# Shaping an antibody against the acyl carrier protein AcpXL

The target was the bacterial acyl carrier protein AcpXL: MAQQVEPQVLALLERYNPKKIEVTRETALGDDLNIDSVAAMDVVMEIEDMFEIDVPINQVADLRTVGDLVDLVRRQVEKD

The starting binder was an antibody Fv: VH: QVQLVESGGGVVQPGTSLRLSCAASGFTVSDNEMHWVRQAPGKGLEWVAIILLDSGRKYYADSVKGRFTISRDNSRNTLYLQMNSLRAEDTAVYYCAKSSRTITGGDSSRITHWGQGTLVTVSS VL: DIQMTQSPSTLSASVGDRVTITCRASQSVYSFLAWYQQKPGKAPKLLIYKASNLESGVPLRFSGSGSGTEFTLTISSLQPDDFATYYCQQQFSYWTFGQGTKVEIK

The two are predicted to dock like this:
């Protein structure tokens, strides 16, 4: 489960990648993927459903990159 | 045409409760992010709450968290704001607002339609 | 907690003037910023979304620019209908409005 976090988060983020840019851990959530407050809340909901975890939305709003999001999700998965 | 009509405002005592309603027409409430935004007399705008379209997840400003509850009744196409433990600083015109966004991402959400507002006055 | 600060708080201008209002964020909000117009006793009206996009039906004399922490609303030639208070709003982390800028027409 924890070893699948990065591939699954990347797959989910493709919904937010209409320009089909190469998504890496350094990809910016705001600048590169245009994820605003509402989009971030939707992403959190999908992650929580996918991994059956709780994700603190206030921590997600402060993240800058895809890698930061993956690391946050991995930490929450490993707590359970 | 999209229309939002707030009601339920009035003059109340501190510590009491009040429920605001927002009747929507021209669109389906559950298909949109819906907000409450308030404006104290002579002051600026303050965001209060959102309910998300799919999940029905709810988020609140810190100033109202734990006291206010946003909700909707899809059969009546109506948004609500339940306000408990009212304080003098809650005195404001309360607006119901509808956002519009692109589902595919890459575009921002925007608040495109507002109701006329309903005044809540909390005074002793 | 992203704070939005508008300047000036009030300005007076003549019909035909170019008017500029600025909005500064306490941290980057990228381009997730909207501008609203509000007339006394009325609900706000959306003018600009995502920093620079003009909402449908808004006169072309309105334009927005900026990204990150500094944003500008410009009215290229002020008209009598533009007497109002203007608010910016960041949409990156929750929603925060600026304190407003009142535009008075001489």
């Amino acid at each position: 489960m924890a070893q699948q976090v990065e591939p699954q988060v990347l797959a989910l983020l493709e919904r937010y990648n209409p320009k089909k840019i190469e998504v890496t851990r350094e990809t910016a959530l705001g600048d590169d993927l245009n994820i605003d407050s509402v989009a971030a809340m939707d992403v959190v909901m999908e992650i929580e459903d996918m991994f059956e975890i709780d994700v603190p939305i206030n921590q997600v709003a402060d993240l800058r990159t895809v890698g930061d999001l993956v690391d946050l999700v991995r930490r929450q998965v490993e707590k359970d | 045409q999209v229309q939002l009509v707030e009601s339920g405002g009035g003059v109340v005592q501190p510590g009491t409760s009040l429920r605001l309603s927002c009747a929507a027409s021209g669109f389906t409430v559950s298909d949109n992010e819906m907000h409450w935004v308030r404006q104290a007399p002579g002051k600026g705008l303050e965001w209060v709450a959102i309910i998300l379209l799919d999940s029905g997840r709810k988020y609140y400003a810190d100033s109202v968290k734990g006291r206010f509850t946003i909700s909707r009744d899809n059969s009546r196409n109506t948004l609500y704001l339940q306000m408990n433990s009212l304080r003098a600083e809650d005195t404001a015109v309360y607006y119901c607002a509808k956002s519009s966004r692109t589902i595919t991402g890459g575009d921002s959400s925007r608040i495109t339609h507002w109701g006329q507002g309903t005044l809540v006055t909390v005074s002793s | 907690d992203i704070q939005m600060t508008q300047s000036p708080s009030t300005l007076s201008a003549s019909v035909g003037d170019r008017v500029t209002i600025t909005c500064r964020a306490s941290q980057s909000v990228y381009s997730f910023l909207a501008w609203y117009q509000q007339k006394p006793g009325k609900a706000p009206k959306l003018l600009i979304y995502k920093a620079s996009n003009l909402e449908s039906g808004v006169p072309l004399r309105f334009s927005g620019s900026g990204s990150g922490t500094e944003f500008t609303l410009t009215i290229s030639s002020l008209q009598p209908d533009d007497f109002a208070t203007y608010y910016c709003q960041q949409q990156f982390s929750y929603w925060t409005f600026g304190q407003g800028t009142k535009v008075e027409i001489k």

Binder residues are marked HC or LC for heavy or light chain, and target residues have no prefix. Numbering is sequential along each chain rather than by an antibody scheme.

The site centred on a helix bearing S37 and the hydrophobic V38, M41 and M45. The light chain's CDR-L3 met S37, while LC F32 lay against G30 and the loop from N34 to D36. Further along, HC R101 and HC R57 formed salt bridges with D42 and E48, respectively. All structures and outcomes here came from computer predictions of the interface, not from measurements.

## 1. LC S93N and LC W95F

The first candidate paired LC S93N with LC W95F in CDR-L3, for a large predicted gain. Asparagine rested against A61, which serine had only grazed. Phenylalanine kept tryptophan's contacts with S37, V38 and M41, and HC I50 now reached M41 too. The smaller ring may have allowed a closer fit, though neither substitution was tested alone. This became the running best.

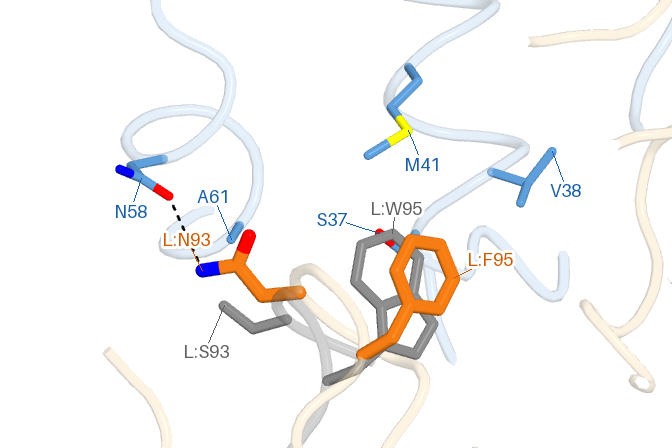
LC W95F and LC S93N near S37, V38, M41 and A61, with old side chains gray, new ones orange and target residues blue. These views use one predicted model apiece and draw its polar contacts as dashes; the text follows the consensus of the predictions, so the two can differ.

## 2. LC Y30D

LC Y30D, in CDR-L1, made the modelled interaction much weaker and was dropped. Tyrosine had lain against G30 and D31, and with aspartate the binder could not be placed reliably. Losing the ring while bringing a negative charge near D31 was probably costly in this background.

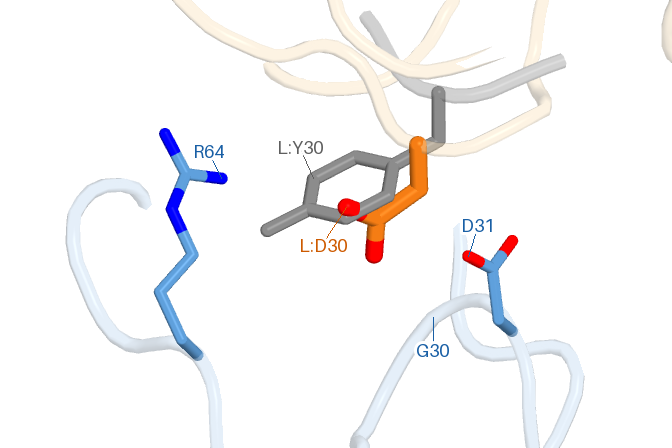
LC Y30D beside G30, D31 and R64.

## 3. HC D107Y

In CDR-H3, HC D107Y brought a large predicted loss and was set aside. Aspartate had only brushed D36, yet the tyrosine variant had no dependable pose. Bulk may have mattered, but so faint a contact explained little.

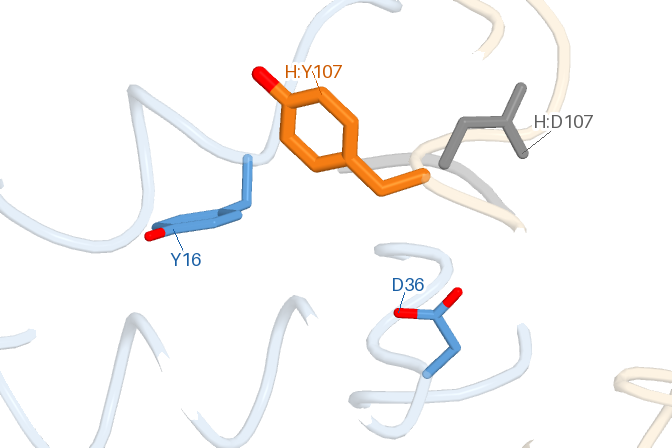
HC D107Y laid onto the earlier pose, near Y16 and D36.

## 4. LC F92H

LC F92H, in CDR-L3, was expected to help and joined the running best. Histidine preserved the backbone hydrogen bond with S37 and the packing against A61, and added a hydrogen bond to the A61 backbone. HC S108 also settled against V38. A ring able to hydrogen-bond plausibly suited this partly polar spot.

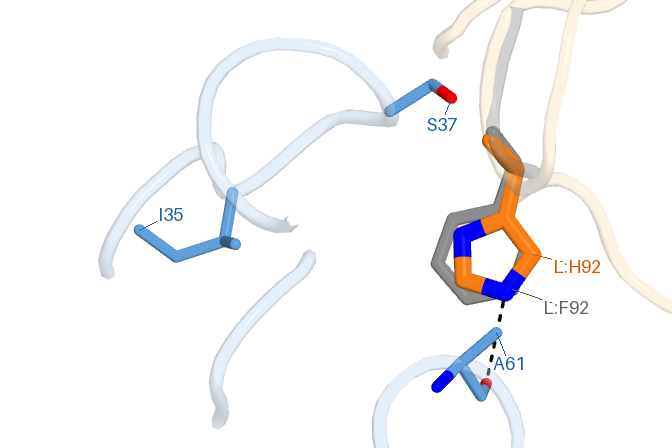
LC F92H with I35, S37 and A61.

## 5. HC R57G, HC R101Q, LC Y30G and LC Q91I

Combining HC R57G, HC R101Q, LC Y30G and LC Q91I greatly weakened the modelled interaction, so none was kept. The arginines had paired with E48 and D42, LC Y30 had covered G30 and D31, and LC Q91 had bonded to S37 through its backbone. No convincing complex emerged. Removing positive charges from opposite an acidic surface was a likely contributor.

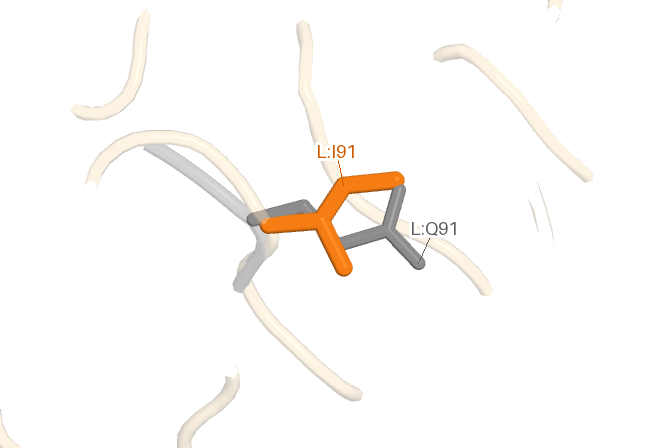
LC Q91I laid onto the earlier pose, with no target residue close enough to draw.

## 6. HC D107Y and LC Q91L

HC D107Y returned alongside LC Q91L, and the pair was rejected with a large predicted loss. Tyrosine skimmed N34 and D36, where aspartate had made no steady contact, and HC S108 lost its packing against V38. Leucine retained the backbone bond with S37. Suspicion fell mainly on the tyrosine, given its earlier result alone.

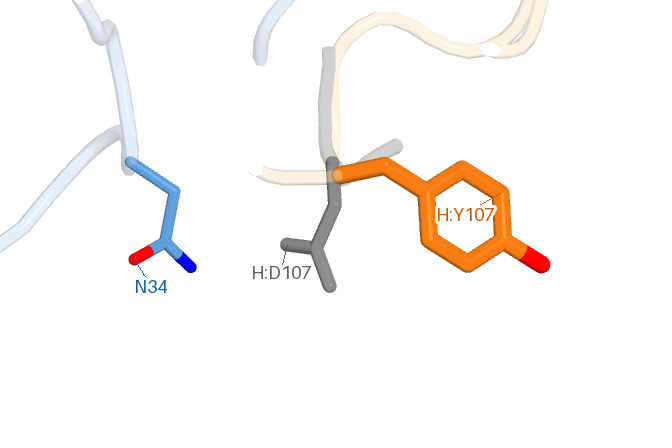
HC D107Y next to N34.

## 7. HC D54E, HC K58Q, LC Y30D and LC H92K

With HC D54E, HC K58Q, LC Y30D and LC H92K, the modelled interaction grew stronger, and all four entered the running best. In CDR-H2, HC E54 newly grazed R15, while HC position 58 still made no steady contact. LC D30 traded packing for a like charge near D31. LC K92 gave up histidine's hydrogen bonds and only brushed D36, S37, A61 and L63.

These contacts did not explain the gain. Lysine may have offset the nearby negative charge, but the safer lesson was that a substitution predicted to hurt alone could be tolerated in company.

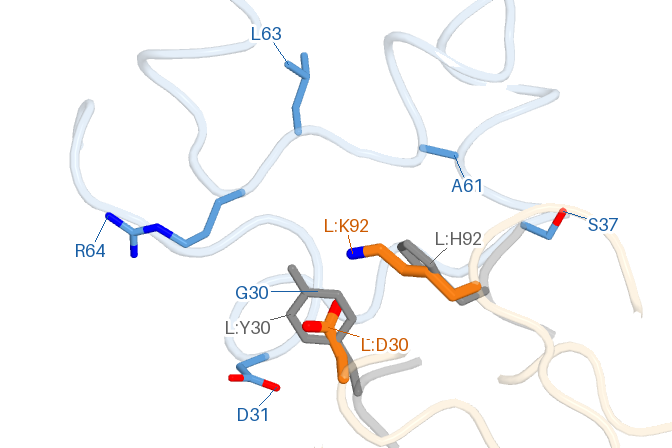
LC H92K and LC Y30D among G30, D31, S37, A61 and L63.

## 8. HC G105P

HC G105P left the predicted interaction about the same and was not adopted. This CDR-H3 glycine had lightly touched Y16 and A39, whereas proline made no lasting contact. Those touches apparently contributed little.

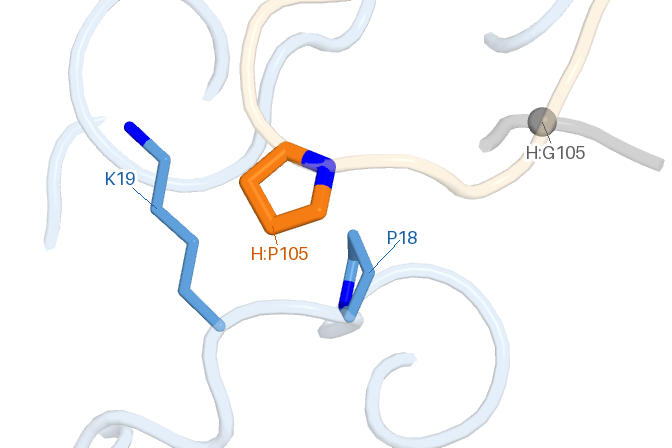
HC G105P near P18 and K19, with the old binder laid onto the new pose.

## 9. HC G106N, HC T112D, LC Q91R and LC N93V

Together, HC G106N, HC T112D, LC Q91R and LC N93V were expected to hurt, and the running best stood. By now LC N93 lay against N58 and A61 and hydrogen-bonded to D62. Valine, lacking a polar side chain, kept only A61. HC S109 also lost its backbone bond to D36, and these polar losses may have driven the result. LC R91 still bonded to S37, HC N106 lost glycine's faint contacts, and HC position 112 stayed off the target.

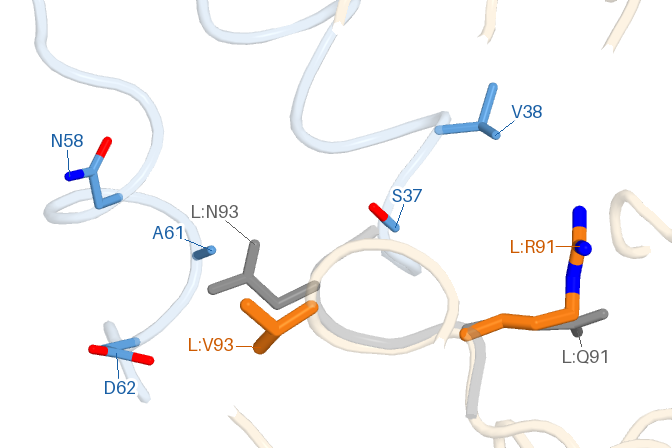
LC N93V and LC Q91R with S37, V38, N58, A61 and D62.

## 10. HC L52S, HC S55E, HC T104I and LC F95G

The candidate carrying HC L52S, HC S55E, HC T104I and LC F95G showed a steep predicted loss and was discarded. HC L52 had met M41, HC S55 had met M45, HC T104 had grazed R15, and LC F95 had covered S37, V38 and M41. The variant found no settled position, perhaps because serine and glycine stripped hydrophobic cover from the helix.

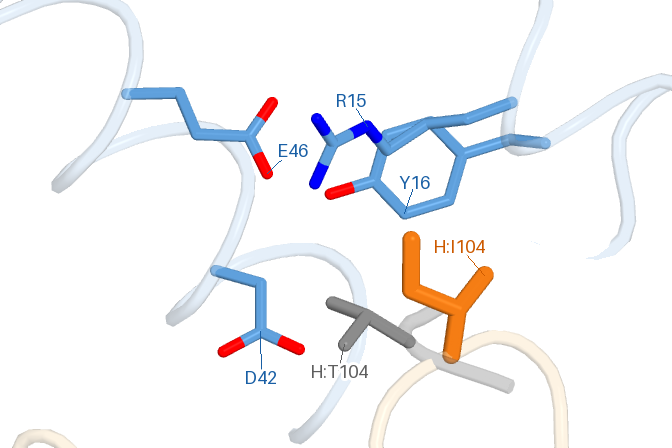
HC T104I laid onto the earlier pose, near R15, Y16, D42 and E46.

## 11. LC F95M

LC F95M alone left the modelled interaction far weaker, so phenylalanine stayed. Methionine merely skimmed S37 and V38 and lost M41. New contacts from HC I50 to V38, and from LC Q91 to D36 and S37, did not compensate. The patch seemed to need a broad ring rather than just a hydrophobic chain.

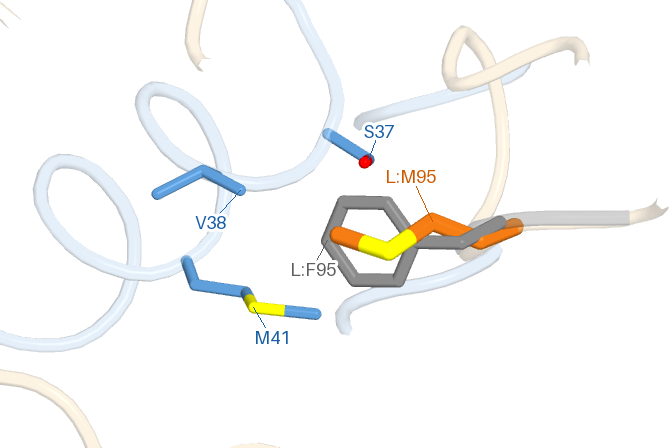
LC F95M facing S37, V38 and M41.

## 12. HC R57E and HC S109G

HC R57E with HC S109G was expected to hurt badly and went no further. Arginine had leaned on M45 and paired with E48, while serine had hydrogen-bonded to D36. The new pose was uncertain. Glutamate would likely repel E48, and glycine offered D36 no hydroxyl, so either could have mattered.

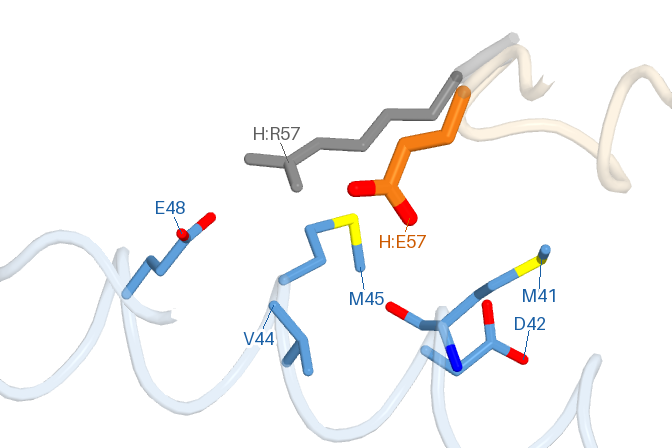
HC R57E laid onto the earlier pose, near M41, D42, M45 and E48.

## 13. HC E33L, HC S55W, HC Y59S and LC Y94Q

Next came HC E33L, HC S55W, HC Y59S and LC Y94Q, a large predicted loss that left the running best unchanged. HC E33 had contacted V38, and HC S55 had contacted M45. Both tyrosines had pressed on M41, with LC Y94 also engaging S37 and I57. No reliable arrangement remained, possibly because M41 lost those aromatic neighbours.

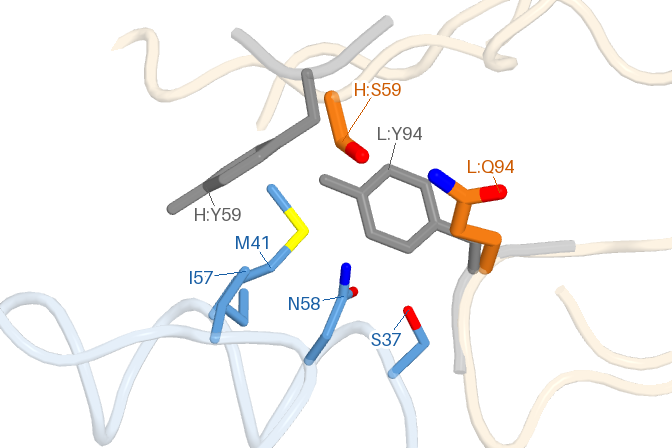
LC Y94Q and HC Y59S around S37, M41, I57 and N58.

## 14. LC F32W

LC F32W, in CDR-L1, sharply weakened the modelled interaction and was not retained. Phenylalanine had fitted against G30, N34, I35 and D36, but tryptophan yielded no trustworthy pose. The larger ring probably lacked room against this loop.

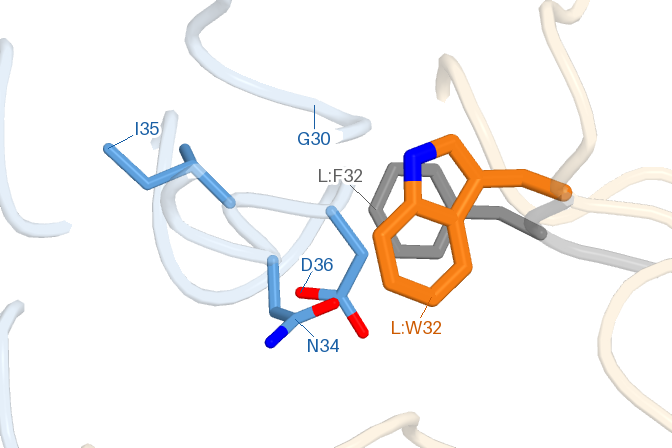
LC F32W against G30, N34, I35 and D36.

## 15. HC I50F, HC G105M, HC G106H and LC N93T

HC I50F, HC G105M, HC G106H and LC N93T together produced a large predicted loss and were left behind. Isoleucine had packed against M41, the glycines had grazed the target around Y16, and asparagine had engaged N58, A61 and D62. The variant could not be positioned with confidence. Crowding by larger side chains or loss of the D62 bond could have been responsible.

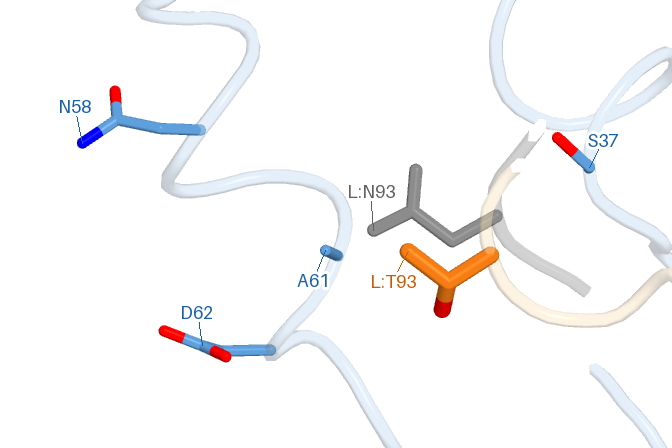
LC N93T near S37, N58, A61 and D62.

## The resulting design and what the predictions favor

Candidate 7 was the best overall, with a far stronger modelled interaction than the start and a confidently predicted interface. It carried HC D54E, HC K58Q, LC Y30D, LC F92K, LC S93N and LC W95F.

Its sequence was: VH: QVQLVESGGGVVQPGTSLRLSCAASGFTVSDNEMHWVRQAPGKGLEWVAIILLESGRQYYADSVKGRFTISRDNSRNTLYLQMNSLRAEDTAVYYCAKSSRTITGGDSSRITHWGQGTLVTVSS VL: DIQMTQSPSTLSASVGDRVTITCRASQSVDSFLAWYQQKPGKAPKLLIYKASNLESGVPLRFSGSGSGTEFTLTISSLQPDDFATYYCQQQKNYFTFGQGTKVEIK

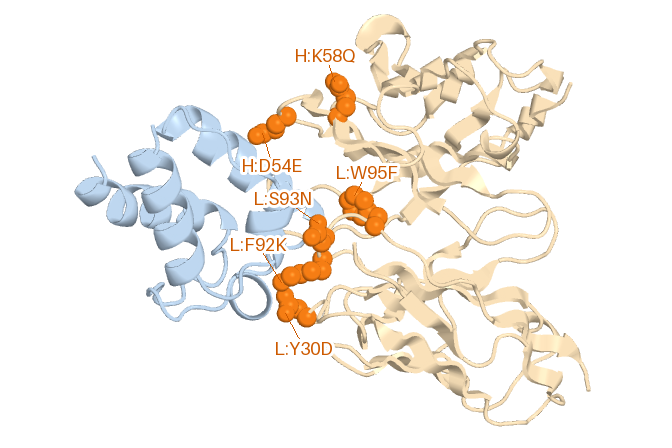
The final complex, with the target pale blue, the binder pale orange and side chains that differ from the start as orange spheres.

The predictions favored hydrophobic cover over V38 and M41, supplied by an aromatic ring at LC 95 with LC Y94, HC I50, HC L52 and HC Y59. Around that core they favored polar partners for the target's acids: positive HC R57 for E48, the HC S109 hydroxyl for D36 and the LC N93 amide for D62. Backbone hydrogen bonds linked CDR-L3 to S37, and a phenylalanine-sized ring at LC 32 suited the neighbouring loop.

The clearest things to avoid were methionine at LC 95, tryptophan at LC 32 and tyrosine at HC 107, each tested alone. Grouped substitutions also argued, less directly, against shrinking the side chains around M41 or removing the positive charge facing E48. Aspartate at LC 30 was favored only as part of a combination, so its predicted effect depended on the rest of the design.